# Designing a nanobody against TraR

The target is the bacterial conjugal transfer protein TraR.

Target sequence: MTKKQVEQFQEQLEEKRSKLLEQAKQTLEQEMVLSPDDRFDEVDQASSEYMQAFSFRLRGRERFLIGKIELALRKIEAGTFGLCEECDEPISLKRLQARPETPLCIQCKEAQEKEEAVYAED

Starting nanobody, numbered sequentially along the chain: QVQLVESGGGLVQPGGSLRLSCAASRSSIRYNIMGWYRQAPGKERESVASHLGPGYTIYADSVKGRFTISRDNAKNTVYLQMNSLKPEDTAVYYCTTEAELTGEISWGQGTQVTVSS

Folding the sequences together gives this model.
């Protein structure tokens, strides 16, 4: 993967993070009863502290997605972006283009699906 | 269904340390979000720490810098290292897990932590 391809993925991941934060903020303010003192201030939306404080209010799939995005951005800084977290094999470019935050190649993702299916059957 | 068993609670003096353990069985926690919550007498249950994935951990402001959540997937266990404990940390501490694909959330039974001189 070229440095330019990695930079394009970084921009996509940063955009996804920003959209996720904005969606979660709107959902929490509209769907939950919040005291005025509990609402987030607009000034701090982009800060790392803002993202961490806000993450306690995320729910369901949003919590998993933010974790994957943060991991992918860290891997870009470390030079390991595009490697599967489980087996260290390259993740296909097509898979990264569809889901740049994915931590797993298709084979390891299928293994996760089988493992969780057994859990649900109990 | 996953089972979670907390241990490591007890009585400790202010300034002391405890390490809580949460052992999971019947299912892997490898891909799960793990968390610690606490409930003090007469208060609502509150989130203390969350482990959303490798390298992404989140803490309540009241415990930041003193508590550390960690995970050992080989032992199917999550930990909470609690340092510089204060009387305000007195509570029942609960471990939680949330599975990614099913969305199921499970809770442990809780372990008591009491910080008192």
């Amino acid at each position: 993967m070229t440095k330019k391809q990695v930079e394009q993925f970084q921009e996509q991941l940063e955009e996804k993070r920003s959209k996720l934060l904005e969606q979660a903020k709107q959902t929490l303010e509209q769907e939950m009863v919040l005291s005025p003192d509990d609402r987030f201030d607009e000034v701090d939306q982009a800060s790392s502290e803002y993202m961490q404080a806000f993450s306690f209010r995320l729910r369901g799939r949003e919590r998993f997605l933010i974790g994957k995005i943060e991991l992918a951005l860290r891997k870009i800084e470390a030079g390991t972006f595009g490697l599967c977290e489980e087996c260290d094999e390259p993740i296909s470019l097509k898979r990264l283009q569809a889901r740049p935050e994915t931590p797993l190649c298709i084979q390891c993702k299928e293994a996760q699906e089988k493992e969780e299916a057994v859990y649900a059957e109990d | 269904q996953v089972q979670l068993v907390e241990s490591g609670g007890g009585l400790v003096q202010p300034g002391g340390s405890l390490r809580l353990s949460c052992a999971a069985s019947r299912s892997s926690i490898r891909y799960n979000i793990m968390g610690w919550y606490r409930q003090a007498p007469g208060k609502e249950r509150e989130s203390v720490a969350s482990h959303l994935g490798p390298g992404y951990t989140i803490y309540a402001d009241s415990v930041k810098g003193r508590f550390t959540i960690s995970r050992d997937n080989a032992k199917n266990t999550v930990y909470l290292q609690m340092n510089s404990l204060k009387p305000e940390d007195t509570a029942v501490y609960y471990c939680t897990t949330e599975a990614e694909l099913t969305g199921e959330i499970s809770w442990g039974q809780g372990t008591q932590v009491t910080v008192s001189s």

All structures and binding outcomes here are computer predictions, not measurements.

## Trial 1

Q: The starting nanobody is the first reference, the best design so far. What happens with p.Arg30Thr in its CDR1 loop?

A: The variant is predicted to bind far worse. Binder Arg30 forms a salt bridge with target Glu86, which short, neutral threonine cannot reproduce. That loss is a likely cause, although the variant cannot be placed reliably on the target.

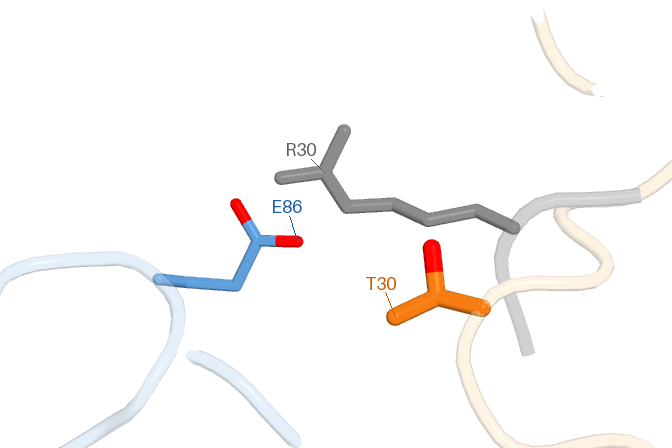
The p.Arg30Thr site near target Glu86, with the old side chain gray, the new one orange and the target blue. Only one of the repeated predictions is pictured each time, with dashes for its possible hydrogen bonds; only those that persist from model to model count as bonds in the text.

## Trial 2

Q: How does p.Ile33Met in CDR1 fare alongside p.Tyr56Lys and p.Ile58Thr in CDR2?

A: This is a much poorer predicted binder. In the reference, Ile33 rests against target Arg63 and Phe64, and Ile58 against target Gln52, Ser55 and Phe56. Binder Tyr56 hydrogen-bonds to target Ser55 and covers Ile66, Gly67 and Glu70. More polar side chains may suit these patches poorly, but the variant's position is uncertain and no mutation can be singled out.

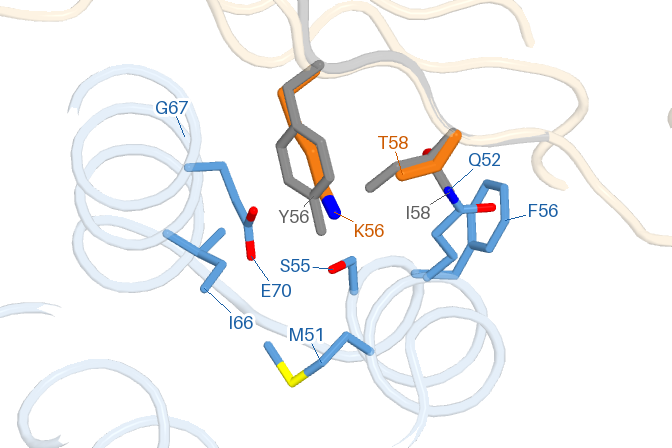
The p.Tyr56Lys and p.Ile58Thr sites, overlaid on the reference pose, near target Gln52, Ser55, Phe56, Ile66 and Glu70.

## Trial 3

Q: What follows from combining p.Ile33Asp in CDR1 with p.Pro54Ile and p.Gly55Arg in CDR2?

A: The combination is predicted to be damaging. Binder Asp33 keeps target Phe64 and pairs with Lys68, but loses Arg63. Binder position 54 leaves target Leu71 for Glu85 and Glu86, while Arg55 forms a salt bridge with target Asp88. The nanobody shifts, losing hydrogen bonds from its Tyr31 and Tyr56. The new charge pairs apparently fail to repay the disturbed fit.

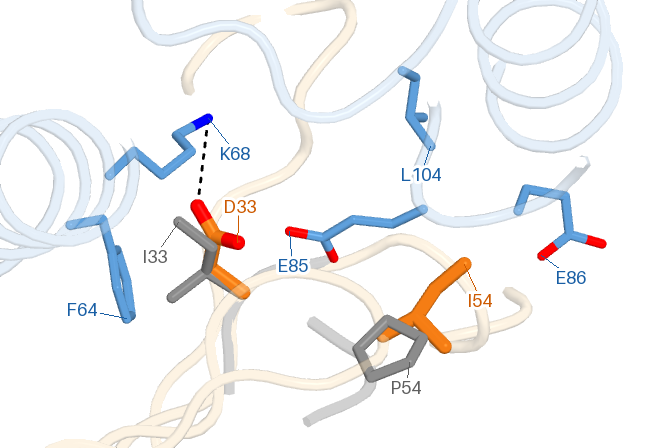
The p.Pro54Ile and p.Ile33Asp sites, with the old binder overlaid on the new pose, near target Phe64, Lys68, Glu85 and Glu86.

## Trial 4

Q: What does p.Ser50Val do in CDR2?

A: It is predicted to be tolerated, without improving on the reference. Binder Ser50 only grazes target Phe56 and Arg63. Nonpolar valine sits against the Phe56 ring, but this contact brings no evident benefit, so serine stays.

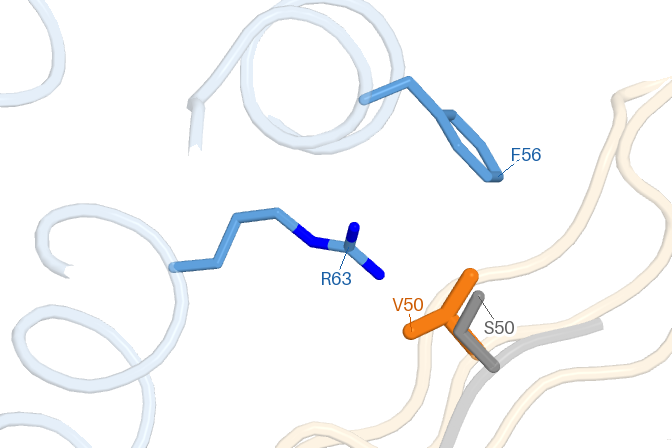
The p.Ser50Val site beside target Phe56 and Arg63.

## Trial 5

Q: What if CDR1 takes p.Ser27Trp, p.Ser28Tyr and p.Tyr31Asn together?

A: The nanobody is predicted to bind worse. Its Trp27 reaches target Glu116 as well as Tyr119, but Tyr28 replaces a hydrogen bond to target Glu115 with simple contact. Binder Asn31 retains target Gln112 while losing Leu104 and the hydrogen bond to Glu86. Together, these losses probably outweigh the added aromatic surface.

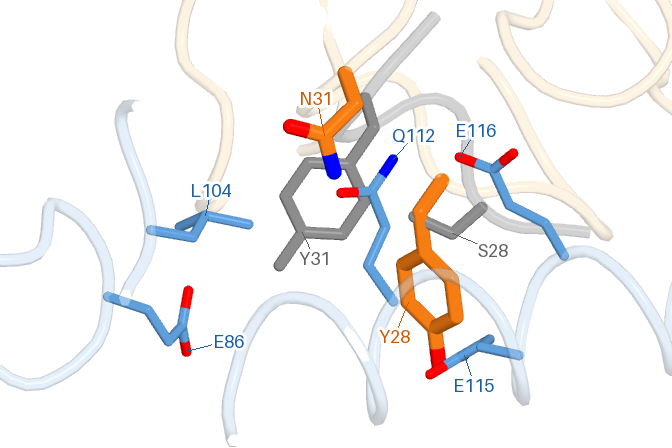
The p.Tyr31Asn and p.Ser28Tyr sites with target Glu86, Leu104, Gln112 and Glu115.

## Trial 6

Q: How does reversing a CDR3 charge with p.Glu104Arg affect the design?

A: It gives a better predicted binder, which becomes the reference. Binder Glu104 lies against target Tyr119, whereas arginine only brushes Tyr119 and Ala120. Binder Arg30 also settles against target Glu86, though it does so in trial 4 without benefit. The contacts do not explain the gain, but a positive charge may suit the target's acidic C-terminal stretch.

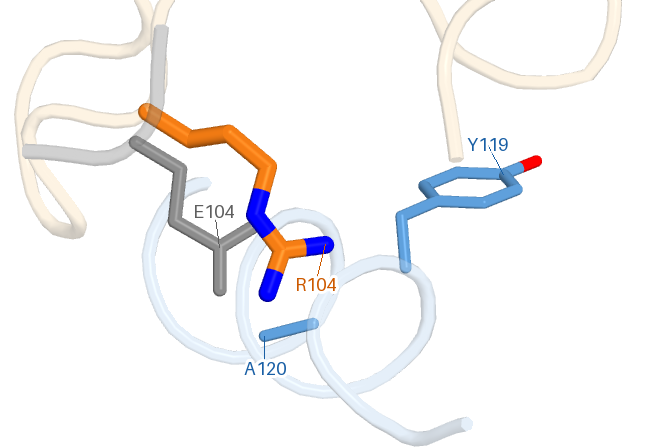
The p.Glu104Arg site beside target Tyr119 and Ala120.

## Trial 7

Q: What comes of another arginine, introduced into CDR1 by p.Asn32Arg?

A: In the prediction, it scores below the reference. Binder Asn32 makes glancing contact with target Phe64 and Glu116, and arginine merely skims Phe64. Elsewhere, binder Ser27 and Arg30 lose their packing against target Tyr119 and Glu86, respectively, suggesting that the longer side chain unsettles the loop.

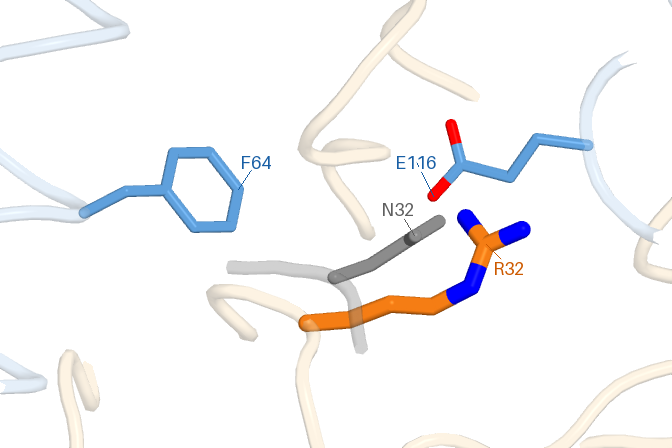
The p.Asn32Arg site near target Phe64 and Glu116.

## Trial 8

Q: Where do p.Ser27Trp and p.Ile33Val in CDR1, plus p.Tyr59His in CDR2, leave the design?

A: It is predicted to bind worse. Binder Trp27 touches target Glu115 and Tyr119, but the shorter Val33 keeps only target Phe64, losing Arg63. Binder position 59 gives up a faint contact with target Gln52, and the nanobody shifts. Reduced packing at position 33 may contribute, though this trial does not isolate it.

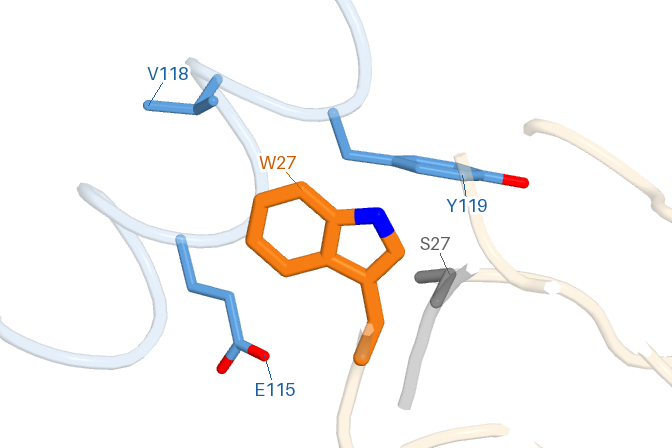
The p.Ser27Trp site with target Glu115, Val118 and Tyr119.

## Trial 9

Q: What happens when p.Tyr56Ser removes an aromatic ring from CDR2?

A: Predicted binding is about the same, and the reference stands. Binder Tyr56 touches target Ile66 and Glu70, while serine keeps only Glu70. A hydrogen bond appears between binder Ser50 and target Arg63. Either this compensates, or the ring contributes little.

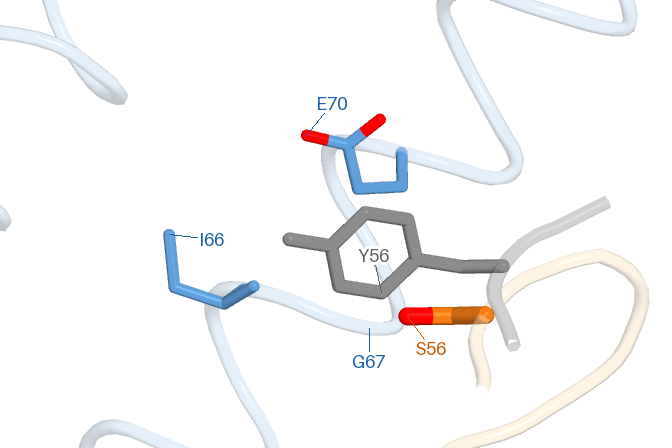
The p.Tyr56Ser site facing target Ile66, Gly67 and Glu70.

## Trial 10

Q: How does the CDR1 mutation p.Arg30Tyr compare with the reference?

A: It makes a poorer predicted binder. Tyrosine touches and hydrogen-bonds to target Glu85, but the salt bridge to Glu86 is gone. Since both threonine and tyrosine fall short here, arginine's charge seems to matter more than bulk or hydrogen bonding alone.

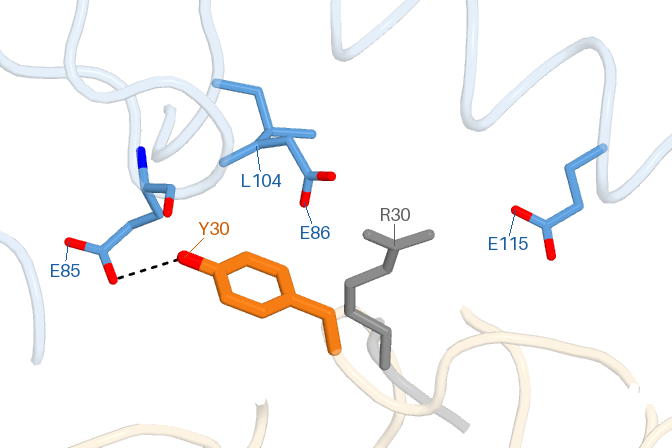
The p.Arg30Tyr site near target Glu85, Glu86, Leu104 and Glu115.

## Trial 11

Q: And what of replacing a different CDR1 arginine, through p.Arg26Ala?

A: This is predicted to be tolerated, though it is not carried forward. Both arginine and alanine only graze target Tyr119. Unlike binder Arg30, Arg26 has no salt bridge with the target to lose, which may explain the difference.

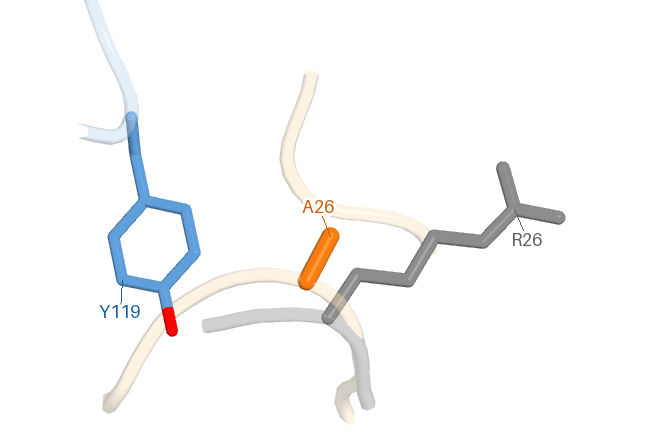
The p.Arg26Ala site beside target Tyr119.

## Trial 12

Q: Does p.Tyr59Ala in CDR2 change the prediction?

A: Hardly: it scores level with the reference, which stays. Binder Tyr59 lightly touches target Gln52, and alanine makes no lasting contact. Neighbouring Ile58 loses target Ser55 at no apparent cost. The ring seems peripheral to the interface.

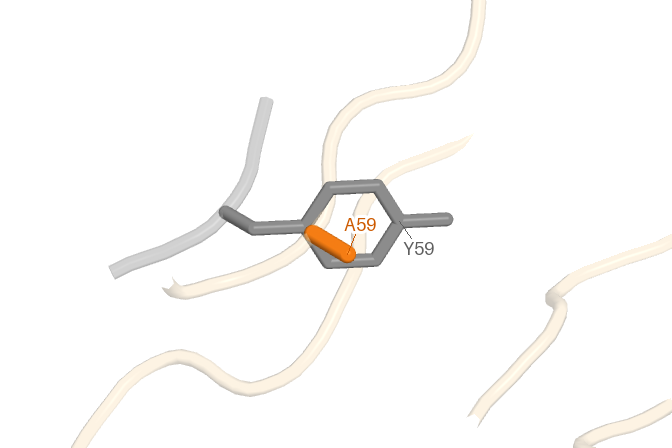
The p.Tyr59Ala site, with no target residue near enough to draw.

## Trial 13

Q: What does an aliphatic side chain do in CDR2, with p.Tyr56Leu?

A: The mutation is predicted to be advantageous and joins Arg104 in the reference. Leucine keeps target Ile66 and Glu70 and adds Met51 and Gly67, while the backbone of binder Gly55 gains a hydrogen bond to target Arg74. Its branched, nonpolar shape plausibly fits this largely hydrophobic patch better than either bulky tyrosine or small serine.

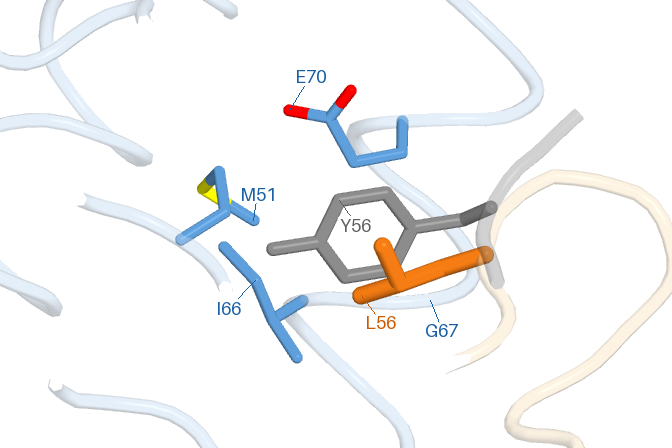
The p.Tyr56Leu site among target Met51, Ile66, Gly67 and Glu70.

## Trial 14

Q: What results from p.Leu56Tyr and p.Ile58Leu in CDR2, with p.Ala99Ser in CDR3?

A: The variant is predicted to bind far worse. Binder Tyr56 loses target Met51, and Leu58 fails to hold isoleucine's place against target Gln52, Ser55 and Phe56. Binder Ser99, like alanine, hardly reaches the target. The bond from binder Gly55 to target Arg74 disappears, as do those from binder Glu100 to target Lys109 and Gln112. Undoing trial 13 probably explains part of the decline.

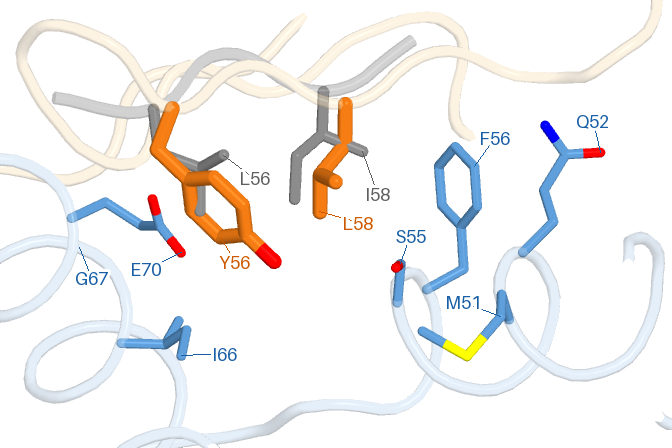
The p.Leu56Tyr and p.Ile58Leu sites with target Met51, Gln52, Ser55, Phe56, Ile66 and Glu70.

## Trial 15

Q: What is the effect of p.Thr57Ile in CDR2?

A: It is predicted to be neutral, so threonine stays. Binder position 57 loses its backbone hydrogen bond to target Gln52, and isoleucine finds no consistent partner. That bond appears to add little.

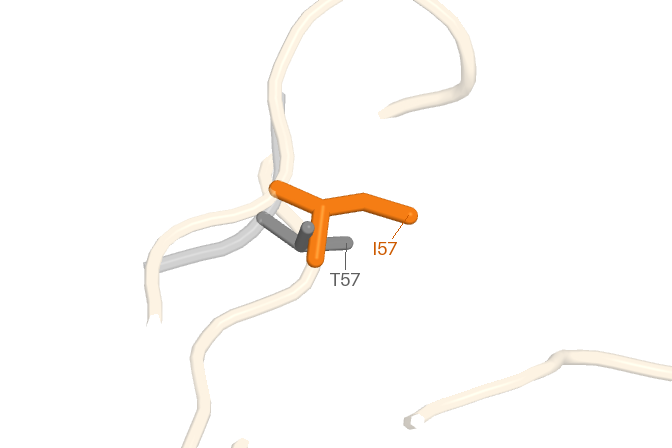
The p.Thr57Ile site, with no target residue within drawing distance.

## Trial 16

Q: How does proline fare in CDR2, with p.Leu56Pro?

A: It yields a poorer predicted binder. Proline retains target Gly67 and Glu70 but loses Met51 and Ile66, and small gains elsewhere do not compensate. Being nonpolar is apparently insufficient: proline lacks leucine's reach and may also constrain the loop.

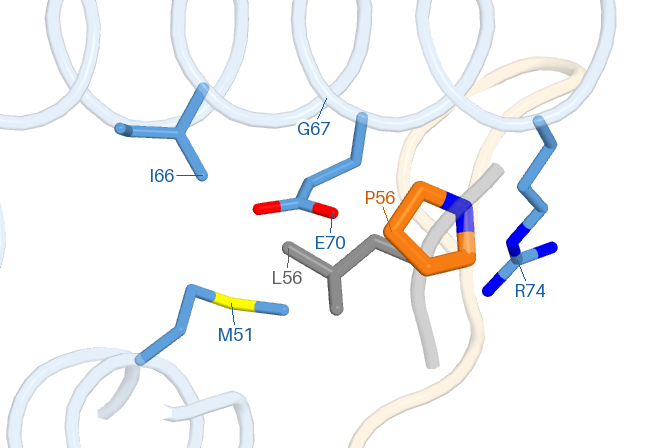
The p.Leu56Pro site near target Met51, Ile66, Gly67 and Glu70.

## Trial 17

Q: What if p.Tyr31Gln in CDR1 accompanies p.Gly55Lys and p.Leu56Tyr in CDR2?

A: The set is predicted to be severely damaging. No dependable arrangement of the complex emerges, so only the old contacts offer clues. The binder gives up the Tyr31 ring that meets target Glu86, Leu104 and Gln112, along with the Leu56 fit. Its Lys55 could also place a positive charge near target Arg74. Any of these may contribute.

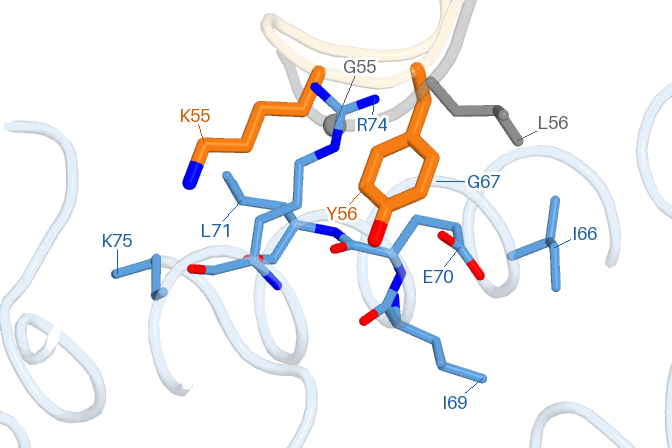
The p.Leu56Tyr and p.Gly55Lys sites, overlaid on the reference pose, near target Ile66, Gly67, Glu70 and Arg74.

## Trial 18

Q: How does p.Ile58Leu in CDR2 fare with p.Ala99Ile and p.Gly103Leu in CDR3?

A: The combination is predicted to bind better and becomes the reference. Binder Leu58 preserves the contacts with target Gln52, Ser55 and Phe56, unlike in trial 14, so its fit seems to depend on context. Binder Ile99 presses against target Glu116, which alanine only brushes. Binder Leu103 covers target Gly60, Arg61 and Phe64, where glycine has no lasting contact. Added CDR3 packing is a plausible cause, although no mutation is tested alone.

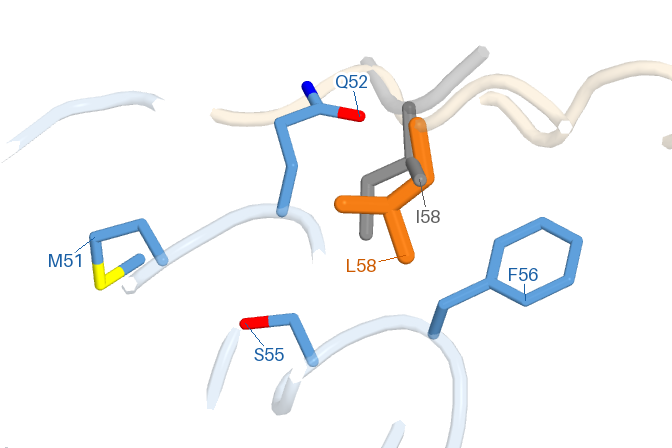
The p.Ile58Leu site beside target Met51, Gln52, Ser55 and Phe56.

## What TraR wants from a binder

The best design overall comes from trial 18 and is predicted to bind far better than the start, with a confidently modelled interface. It carries p.Tyr56Leu, p.Ile58Leu, p.Ala99Ile, p.Gly103Leu and p.Glu104Arg.

Final sequence: QVQLVESGGGLVQPGGSLRLSCAASRSSIRYNIMGWYRQAPGKERESVASHLGPGLTLYADSVKGRFTISRDNAKNTVYLQMNSLKPEDTAVYYCTTEIELTLRISWGQGTQVTVSS

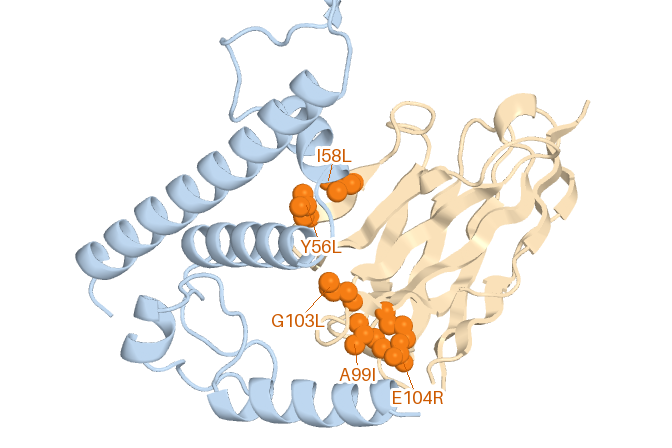
The whole final complex, with the target pale blue, the binder pale orange and side chains that differ from the start as orange spheres.

The predictions favor aliphatic side chains along the target's largely helical surface from Met51 to Arg74. Leucine at binder position 56, facing target Ile66, Gly67 and Glu70, has the most direct support. Binder Ile33, Leu58 and Leu103 extend this coverage, and Ile99 meets target Glu116, though the evidence for these comes from combined mutations.

They also favor complementary charges: binder Arg30 against target Glu86, and arginine over glutamate at binder position 104. Binder Tyr31 offers a ring to target Leu104 and a hydrogen bond to Glu86. Binder Glu98 pairs with target Arg63, and binder Glu100 with target Lys68 and Lys109, although neither glutamate is tested by mutation.

Binder positions 26, 50, 57 and 59 tolerate the single mutations tried. The predictions argue against neutral replacements for Arg30, arginine at 32 and proline at 56, and more tentatively against replacing Tyr31 or Ile33. They tend to favor new contacts that leave the existing fit in place.